# Mutating an antibody Fv against the repressor SdpR

The site on SdpR, a bacterial transcriptional repressor, posed a mixed chemical problem. Its helices presented small, largely nonpolar side chains alongside a few polar and basic ones, while the loop between them exposed backbone groups able to form hydrogen bonds. A binder had to cover the first kind of surface while staying in register with the second.

Target sequence: MKPGGYEVAASARLDATFLALADPTRRAILARLALGEASVMELAAPFTMSQPAISKHLKVLERAGLVRVGQDAQRRPRRLDGEALQAASVWIEKCRAEWEANYQRLDRLLAALQRGERPGGRAPRKTSPRARR

Starting Fv: VH: QVQLVESGGGLVQPGRSLRLSCAASGFTFSDASMHWVRQVPGKGLEWVSGINHEDGKIVYADFVKGRFTIARDNAKNSLFLQMNSLRAEDTALYYCAKGDSDDDLRPSRMDVWGQGTTVTVSS VL: AIQMTQSPSSLSASVGDRVTITCRTSQTVIGFLNWYQQKPGKAPKLLIYDATNLQSGVPSRFSGSGYGTDFTLTISSLQPEDFATYFCQQGLYAPLAFGQGTKVEIK

Every structure and binding outcome described here was computed, not measured. Heavy and light chain residues carry the prefixes H: and L:, target residues carry none, and numbering runs sequentially along each chain. Each step was made on the incumbent, the best design up to that point.

In the starting model, CDR-L3 lay along the target loop at P46, F47 and T48, and CDR-L1 covered P24, T25 and A28. CDR-H2 contacted residues from A44 to K56, while CDR-H3 reached T48, M49, A53, K56 and H57.

## Step 1: L:G91I

Mutant L:G91I was predicted to leave target binding about unchanged. This CDR-L3 position hydrogen-bonded to T48 through its backbone, as isoleucine could do just as well as glycine. The new side chain found no packing partner on the target, and H:N52 and H:S108 lost their hydrogen bonds to T48, while H:E54 lost contact with P52. Those losses carried no evident net cost, but the incumbent stayed.

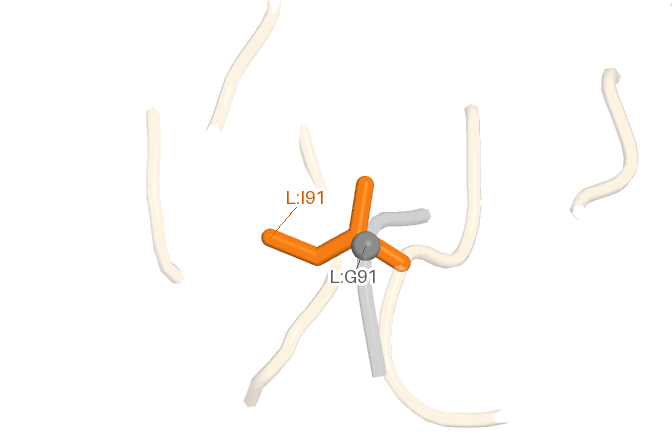
Close-up of L:G91I, with the old side chain gray and the new one orange; target residues, blue in these close-ups, are too distant to be drawn here. Each close-up shows one of several predicted models, with close polar atoms joined by dashes; a bond that most other predictions lack is treated as absent in the text.

## Step 2: L:I30F

With L:I30F applied, predicted binding went up. Isoleucine in CDR-L1 had packed against P24 and A28, whereas phenylalanine lay over A28 and A31. Alanines leave a helix face flat and nonpolar, which probably suited the broad ring. Across the interface, H:K57 traded a hydrogen bond to the A45 backbone for one to the M49 backbone. This mutant became the incumbent.

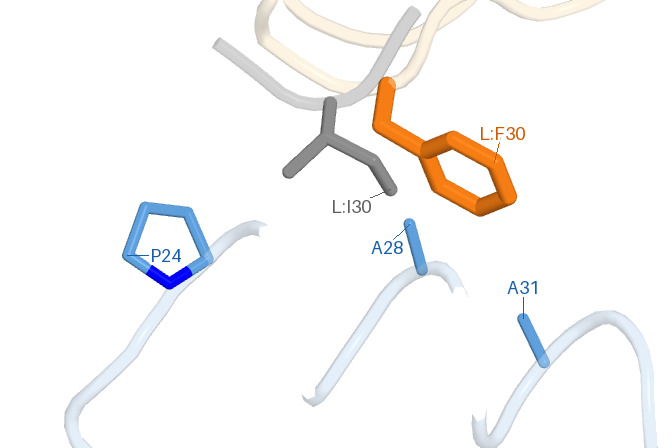
L:I30F beside target residues P24, A28 and A31.

## Step 3: L:Y93G

L:Y93G was evaluated, and the result was modelled as a far looser binder than the incumbent. The CDR-L3 tyrosine had rested against P46 and F47, and without it no reliable pose emerged. Glycine both removed the ring and made the backbone more flexible, between neighbours that hydrogen-bonded to the target loop. Either effect could explain the result, and the tyrosine was retained.

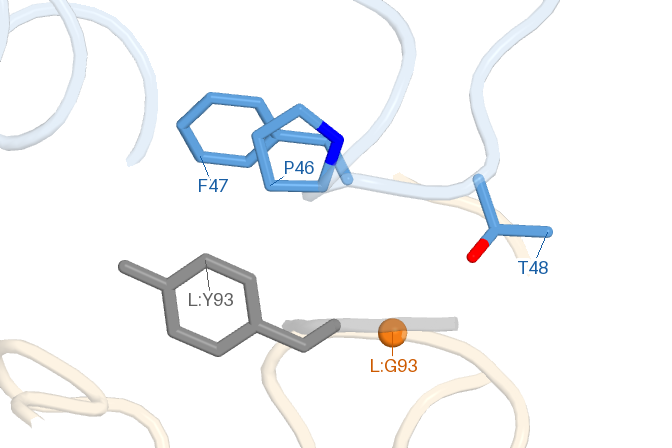
L:Y93G with target residues P46, F47 and T48.

## Step 4: H:D55M/L:Y93F

Mutant H:D55M/L:Y93F showed enhanced binding in the prediction. L:F93 kept the packing on P46 and F47, suggesting that the tyrosine hydroxyl was dispensable. In CDR-H2, aspartate had touched S50 and P52 and hydrogen-bonded to the Q51 backbone, but methionine made no lasting contact. H:E54 also lost its salt bridge to K56, while H:K57 switched back from M49 to A45 and picked up S50. The contacts did not readily explain the gain, and both mutations were carried forward.

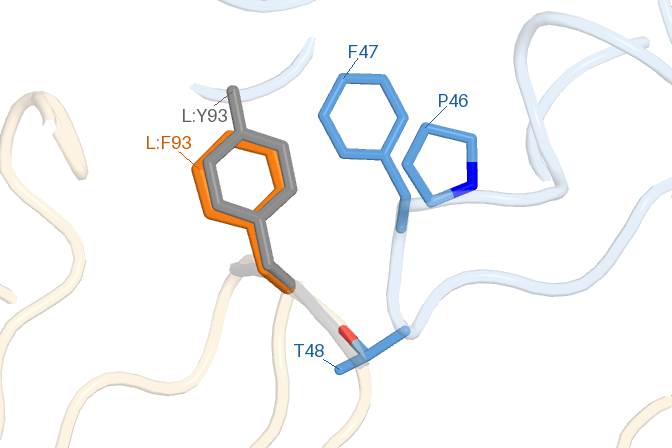
L:Y93F with target residues P46, F47 and T48.

## Step 5: H:K57V/L:F32Q

When H:K57V/L:F32Q was applied, computed binding fell sharply. The CDR-H2 lysine had hydrogen-bonded to the backbones of A44, A45 and F47, and the CDR-L1 phenylalanine had covered P24 and T25. Valine has no side-chain donor, and glutamine put a polar amide where a ring had been. The complex could not be placed with confidence, and the pair was dropped with their separate effects unknown.

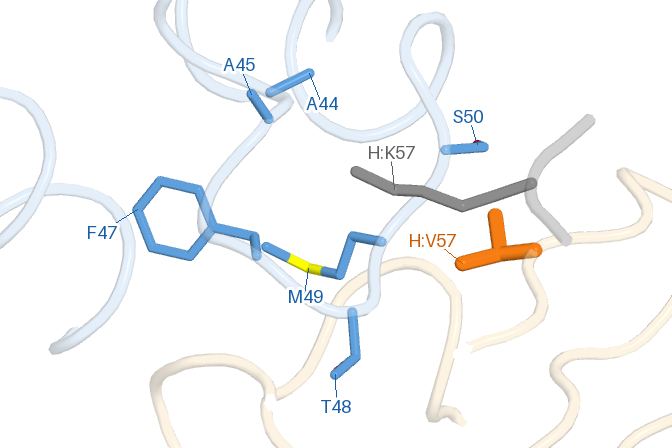
H:K57V near target residues A44, A45 and F47 through S50.

## Step 6: L:F30T/L:F32Y/L:L92R

The combination L:F30T/L:F32Y/L:L92R gave a predicted binder much weaker than the incumbent, with no dependable pose. Threonine shrank the cover over A28 and A31, and tyrosine added a hydroxyl near P24 and T25. Arginine brought charge to a CDR-L3 position where leucine had packed against F47 and M49 while its backbone bonded to T48. Added polarity on these nonpolar surfaces was a plausible cause. None of the mutations was kept.

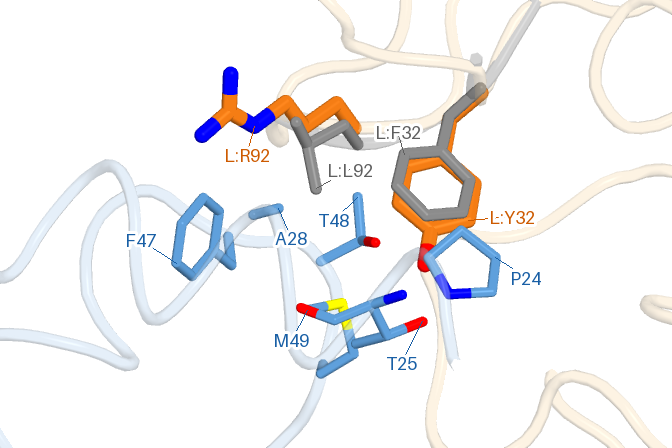
L:L92R and L:F32Y laid onto the earlier design's pose, with target residues P24, T25, A28, F47, T48 and M49.

## Step 7: H:K57R/H:D104P

Mutant H:K57R/H:D104P had greatly diminished predicted binding. Arginine preserved the charge and donor capacity of the lysine that had bonded to the A44, A45 and F47 backbones. The CDR-H3 aspartate had only grazed M49, S50 and A53, but proline restricts the backbone and could have reshaped that loop. No trustworthy pose was available to test the idea, and the incumbent stood.

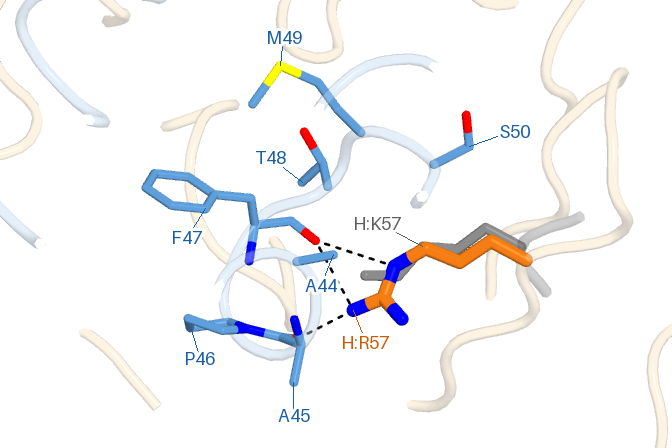
H:K57R beside target residues A44 through S50.

## Step 8: H:D104H

With H:D104H alone, binding was predicted to go down. Histidine brushed M49, S50 and A53 as lightly as aspartate had, so the contacts offered no explanation. The aspartate may have helped through its charge or by supporting the shape of CDR-H3, and it was retained.

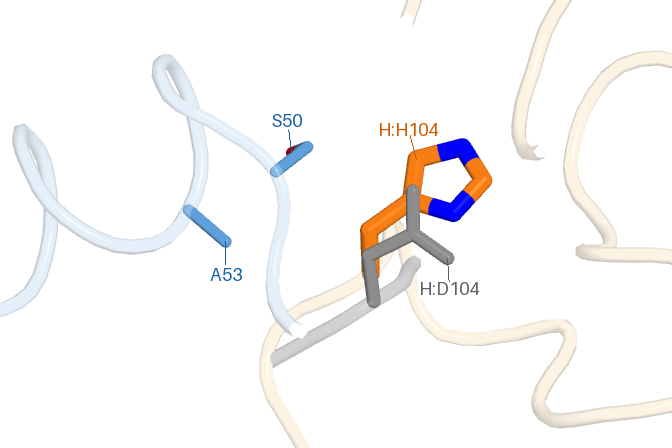
H:D104H with target residues S50 and A53.

## Step 9: H:K57R/L:G31I/L:G91V

H:K57R/L:G31I/L:G91V was tested, and it was computed to bind more tightly than the incumbent. H:R57 bonded to the A45 and F47 backbones and touched S50, although the bond to A44 was absent. In CDR-L1, L:I31 packed on P24 where glycine had made no stable contact, and L:V91 kept the backbone bond to T48. L:L92 gained contact with A28, while H:P107 lost T25.

The extra nonpolar cover on the helix was an appealing explanation, but no mutation was isolated. Arginine was evidently tolerated in this setting, which shifted suspicion for step 7 toward the proline. All three mutations entered the incumbent.

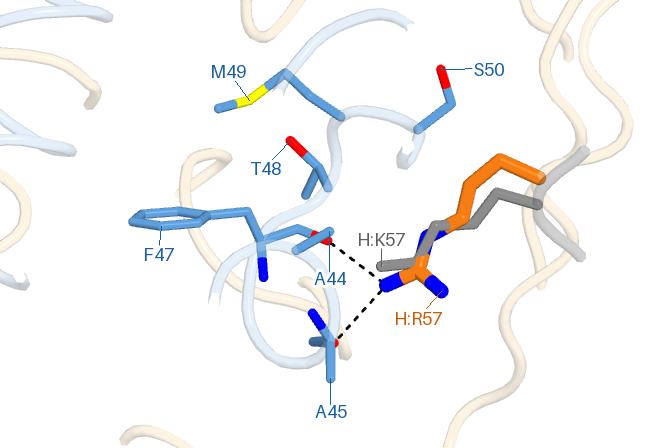
H:K57R with target residues A44, A45 and F47 through S50.

## Step 10: H:L105I/L:V91T/L:L92W

For mutant H:L105I/L:V91T/L:L92W, modelled binding was severely reduced, and the pose became uncertain. H:L105 in CDR-H3 had packed against A53, K56 and H57, with a backbone bond to H57, and isoleucine moved its branch point closer to the main chain. Threonine made L:91 more polar. Tryptophan may have been too bulky for the space L:L92 had filled among A28, F47 and M49. The causes could not be separated, and the set was discarded.

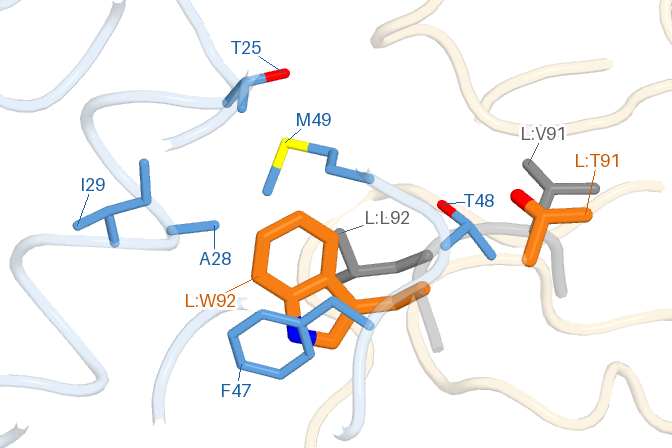
L:L92W and L:V91T with target residues T25, A28, I29, F47, T48 and M49.

## Step 11: H:R57H/H:L105S/L:L96G

Applying H:R57H/H:L105S/L:L96G sent predicted binding steeply down. Each mutation shortened a contacting side chain. Histidine lacked arginine's reach toward the A45 and F47 backbones, serine gave up most of the bulk that had met A53, K56 and H57, and glycine removed the CDR-L3 leucine that had touched T48. No convincing pose remained, perhaps because of the combined loss, and the incumbent was unchanged.

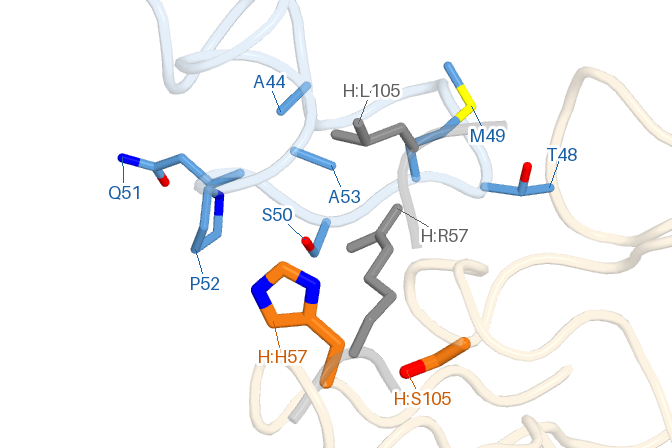
H:R57H and H:L105S superimposed on the earlier design's pose, with target residues A44 and T48 through A53.

## Step 12: H:R106T/L:V91G/L:F93Y

H:R106T/L:V91G/L:F93Y was assessed, and it came out as a far weaker predicted binder, without a settled pose. The light chain mutations restored starting residues that had previously supported the backbone bond to T48 and the packing on P46 and F47. That cast suspicion on H:R106T, although the arginine had only skimmed T25 and M49. It may have stabilised CDR-H3, or the reversions may have fitted the altered surroundings poorly. None was adopted.

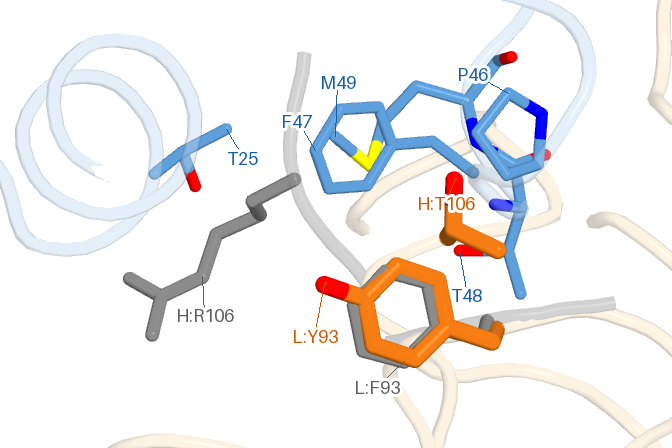
L:F93Y and H:R106T placed on the earlier design's pose, with target residues T25 and P46 through M49.

## Step 13: H:R57H/L:I31E

Mutant H:R57H/L:I31E was predicted to lose much of its binding, and its placement was unreliable. Histidine again replaced the long, charged donor that had bonded to the A45 and F47 backbones. Glutamate put a carboxylate where isoleucine had met the nonpolar ring of P24. Either could have been responsible, and both were set aside.

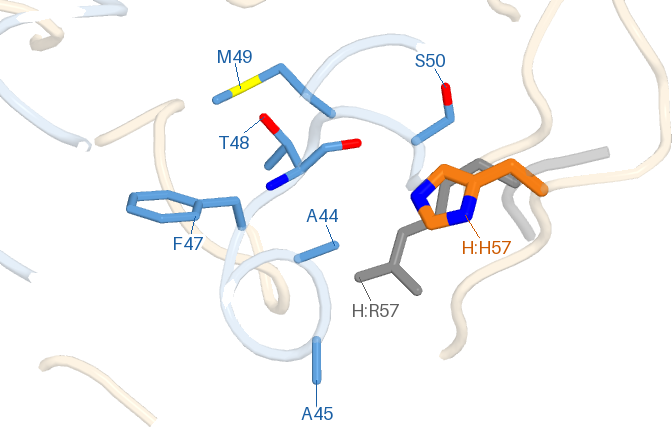
H:R57H overlaid on the earlier design's pose, with target residues A44, A45 and F47 through S50.

## Step 14: H:M55D/L:A94H

With H:M55D/L:A94H applied, modelled binding rose. The restored aspartate regained S50, P52 and the hydrogen bond to the Q51 backbone. In CDR-L3, histidine kept alanine's backbone-to-backbone bond with P46 and added packing against T48. H:E54 gained a hydrogen bond and packing with S50, while H:R57 shifted its packing from S50 to A45.

Both mutations added contacts, so neither could take sole credit. The result did hint that methionine had not driven the gain in step 4. This pair joined the incumbent.

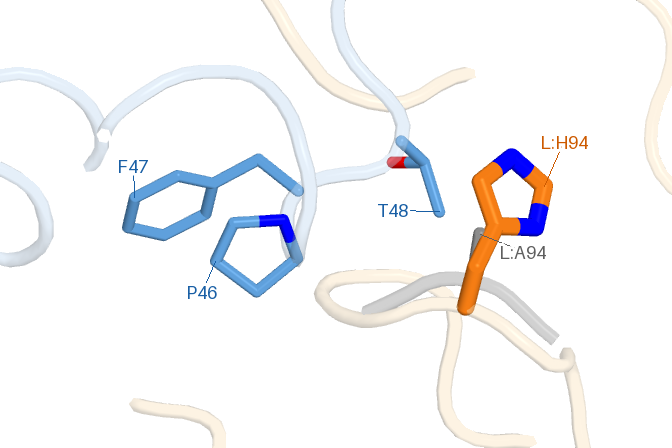
L:A94H with target residues P46, F47 and T48.

## Step 15: L:F30M/L:F32M

L:F30M/L:F32M was evaluated, and it was expected to bind far more loosely than the incumbent. Yet L:M30 touched R27 and A28, and L:M32 touched P24 and T25, just as the phenylalanines had in the incumbent. The contact partners therefore did not explain the drop. Flexible methionines may have covered this shallow surface less well than rigid, flat rings. The phenylalanines stayed.

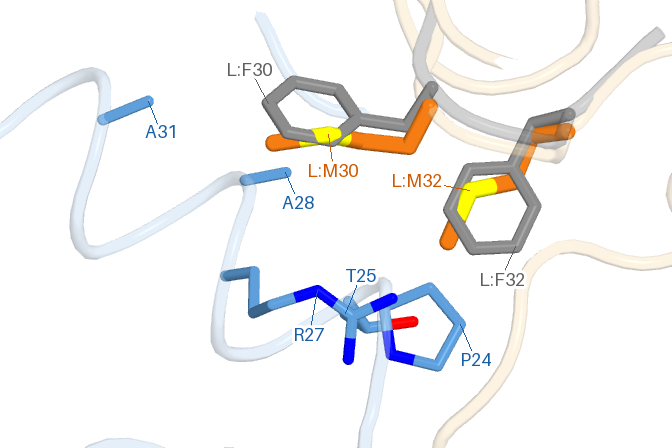
L:F30M and L:F32M with target residues P24, T25, R27, A28 and A31.

## The resulting design

The best design came from step 14 and differed from the start by H:K57R/L:I30F/L:G31I/L:G91V/L:Y93F/L:A94H. It was predicted to bind far better than the starting Fv, and its interface was modelled with confidence.

Final Fv: VH: QVQLVESGGGLVQPGRSLRLSCAASGFTFSDASMHWVRQVPGKGLEWVSGINHEDGRIVYADFVKGRFTIARDNAKNSLFLQMNSLRAEDTALYYCAKGDSDDDLRPSRMDVWGQGTTVTVSS VL: AIQMTQSPSSLSASVGDRVTITCRTSQTVFIFLNWYQQKPGKAPKLLIYDATNLQSGVPSRFSGSGYGTDFTLTISSLQPEDFATYFCQQVLFHPLAFGQGTKVEIK

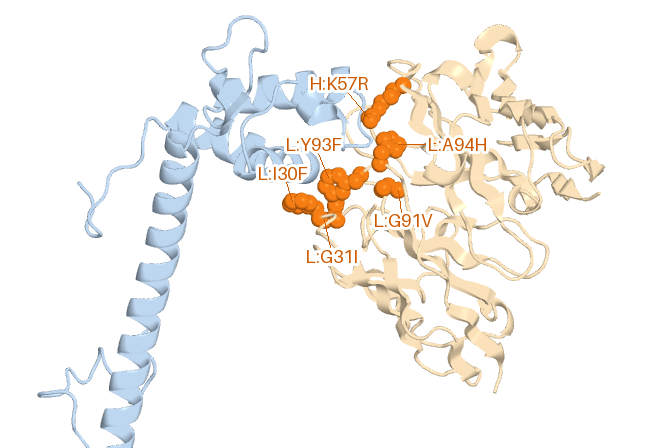
The whole final complex, with the target pale blue, the binder pale orange and side chains that differ from the start shown as orange spheres.

## What SdpR wanted from a binder

On the helix face spanning P24 to A28, the predictions favored aromatic rings at L:30 and L:32, with nonpolar L:I31 against P24. Along the target loop, they favored CDR-L3 backbone bonds from L:91 and L:92 to T48 and from L:94 to P46. The accompanying side chains were leucine at L:92 against A28, F47 and M49, a ring at L:93 over P46 and F47, and histidine at L:94 beside T48. L:91 accepted glycine, isoleucine or valine.

On the heavy chain, the favored designs had a long, positively charged donor, lysine or arginine, at H:57. In the final model, arginine reached the A44, A45 and F47 backbones. H:E54 and H:D55 supplied hydrogen bonds at S50 and Q51, though the aspartate was not essential. H:L105 covered A53, K56 and H57, and H:P107 rested on M49.

The predictions disfavored glycine at L:93, histidine at H:104 and paired methionines at L:30 and L:32. With less certainty, because the mutations came in groups, they also disfavored shorter residues at H:57, polar or charged residues on the nonpolar light chain contacts, and replacements of L:L92, H:L105 or H:R106. Even CDR-H3 positions with little direct target contact appeared worth preserving.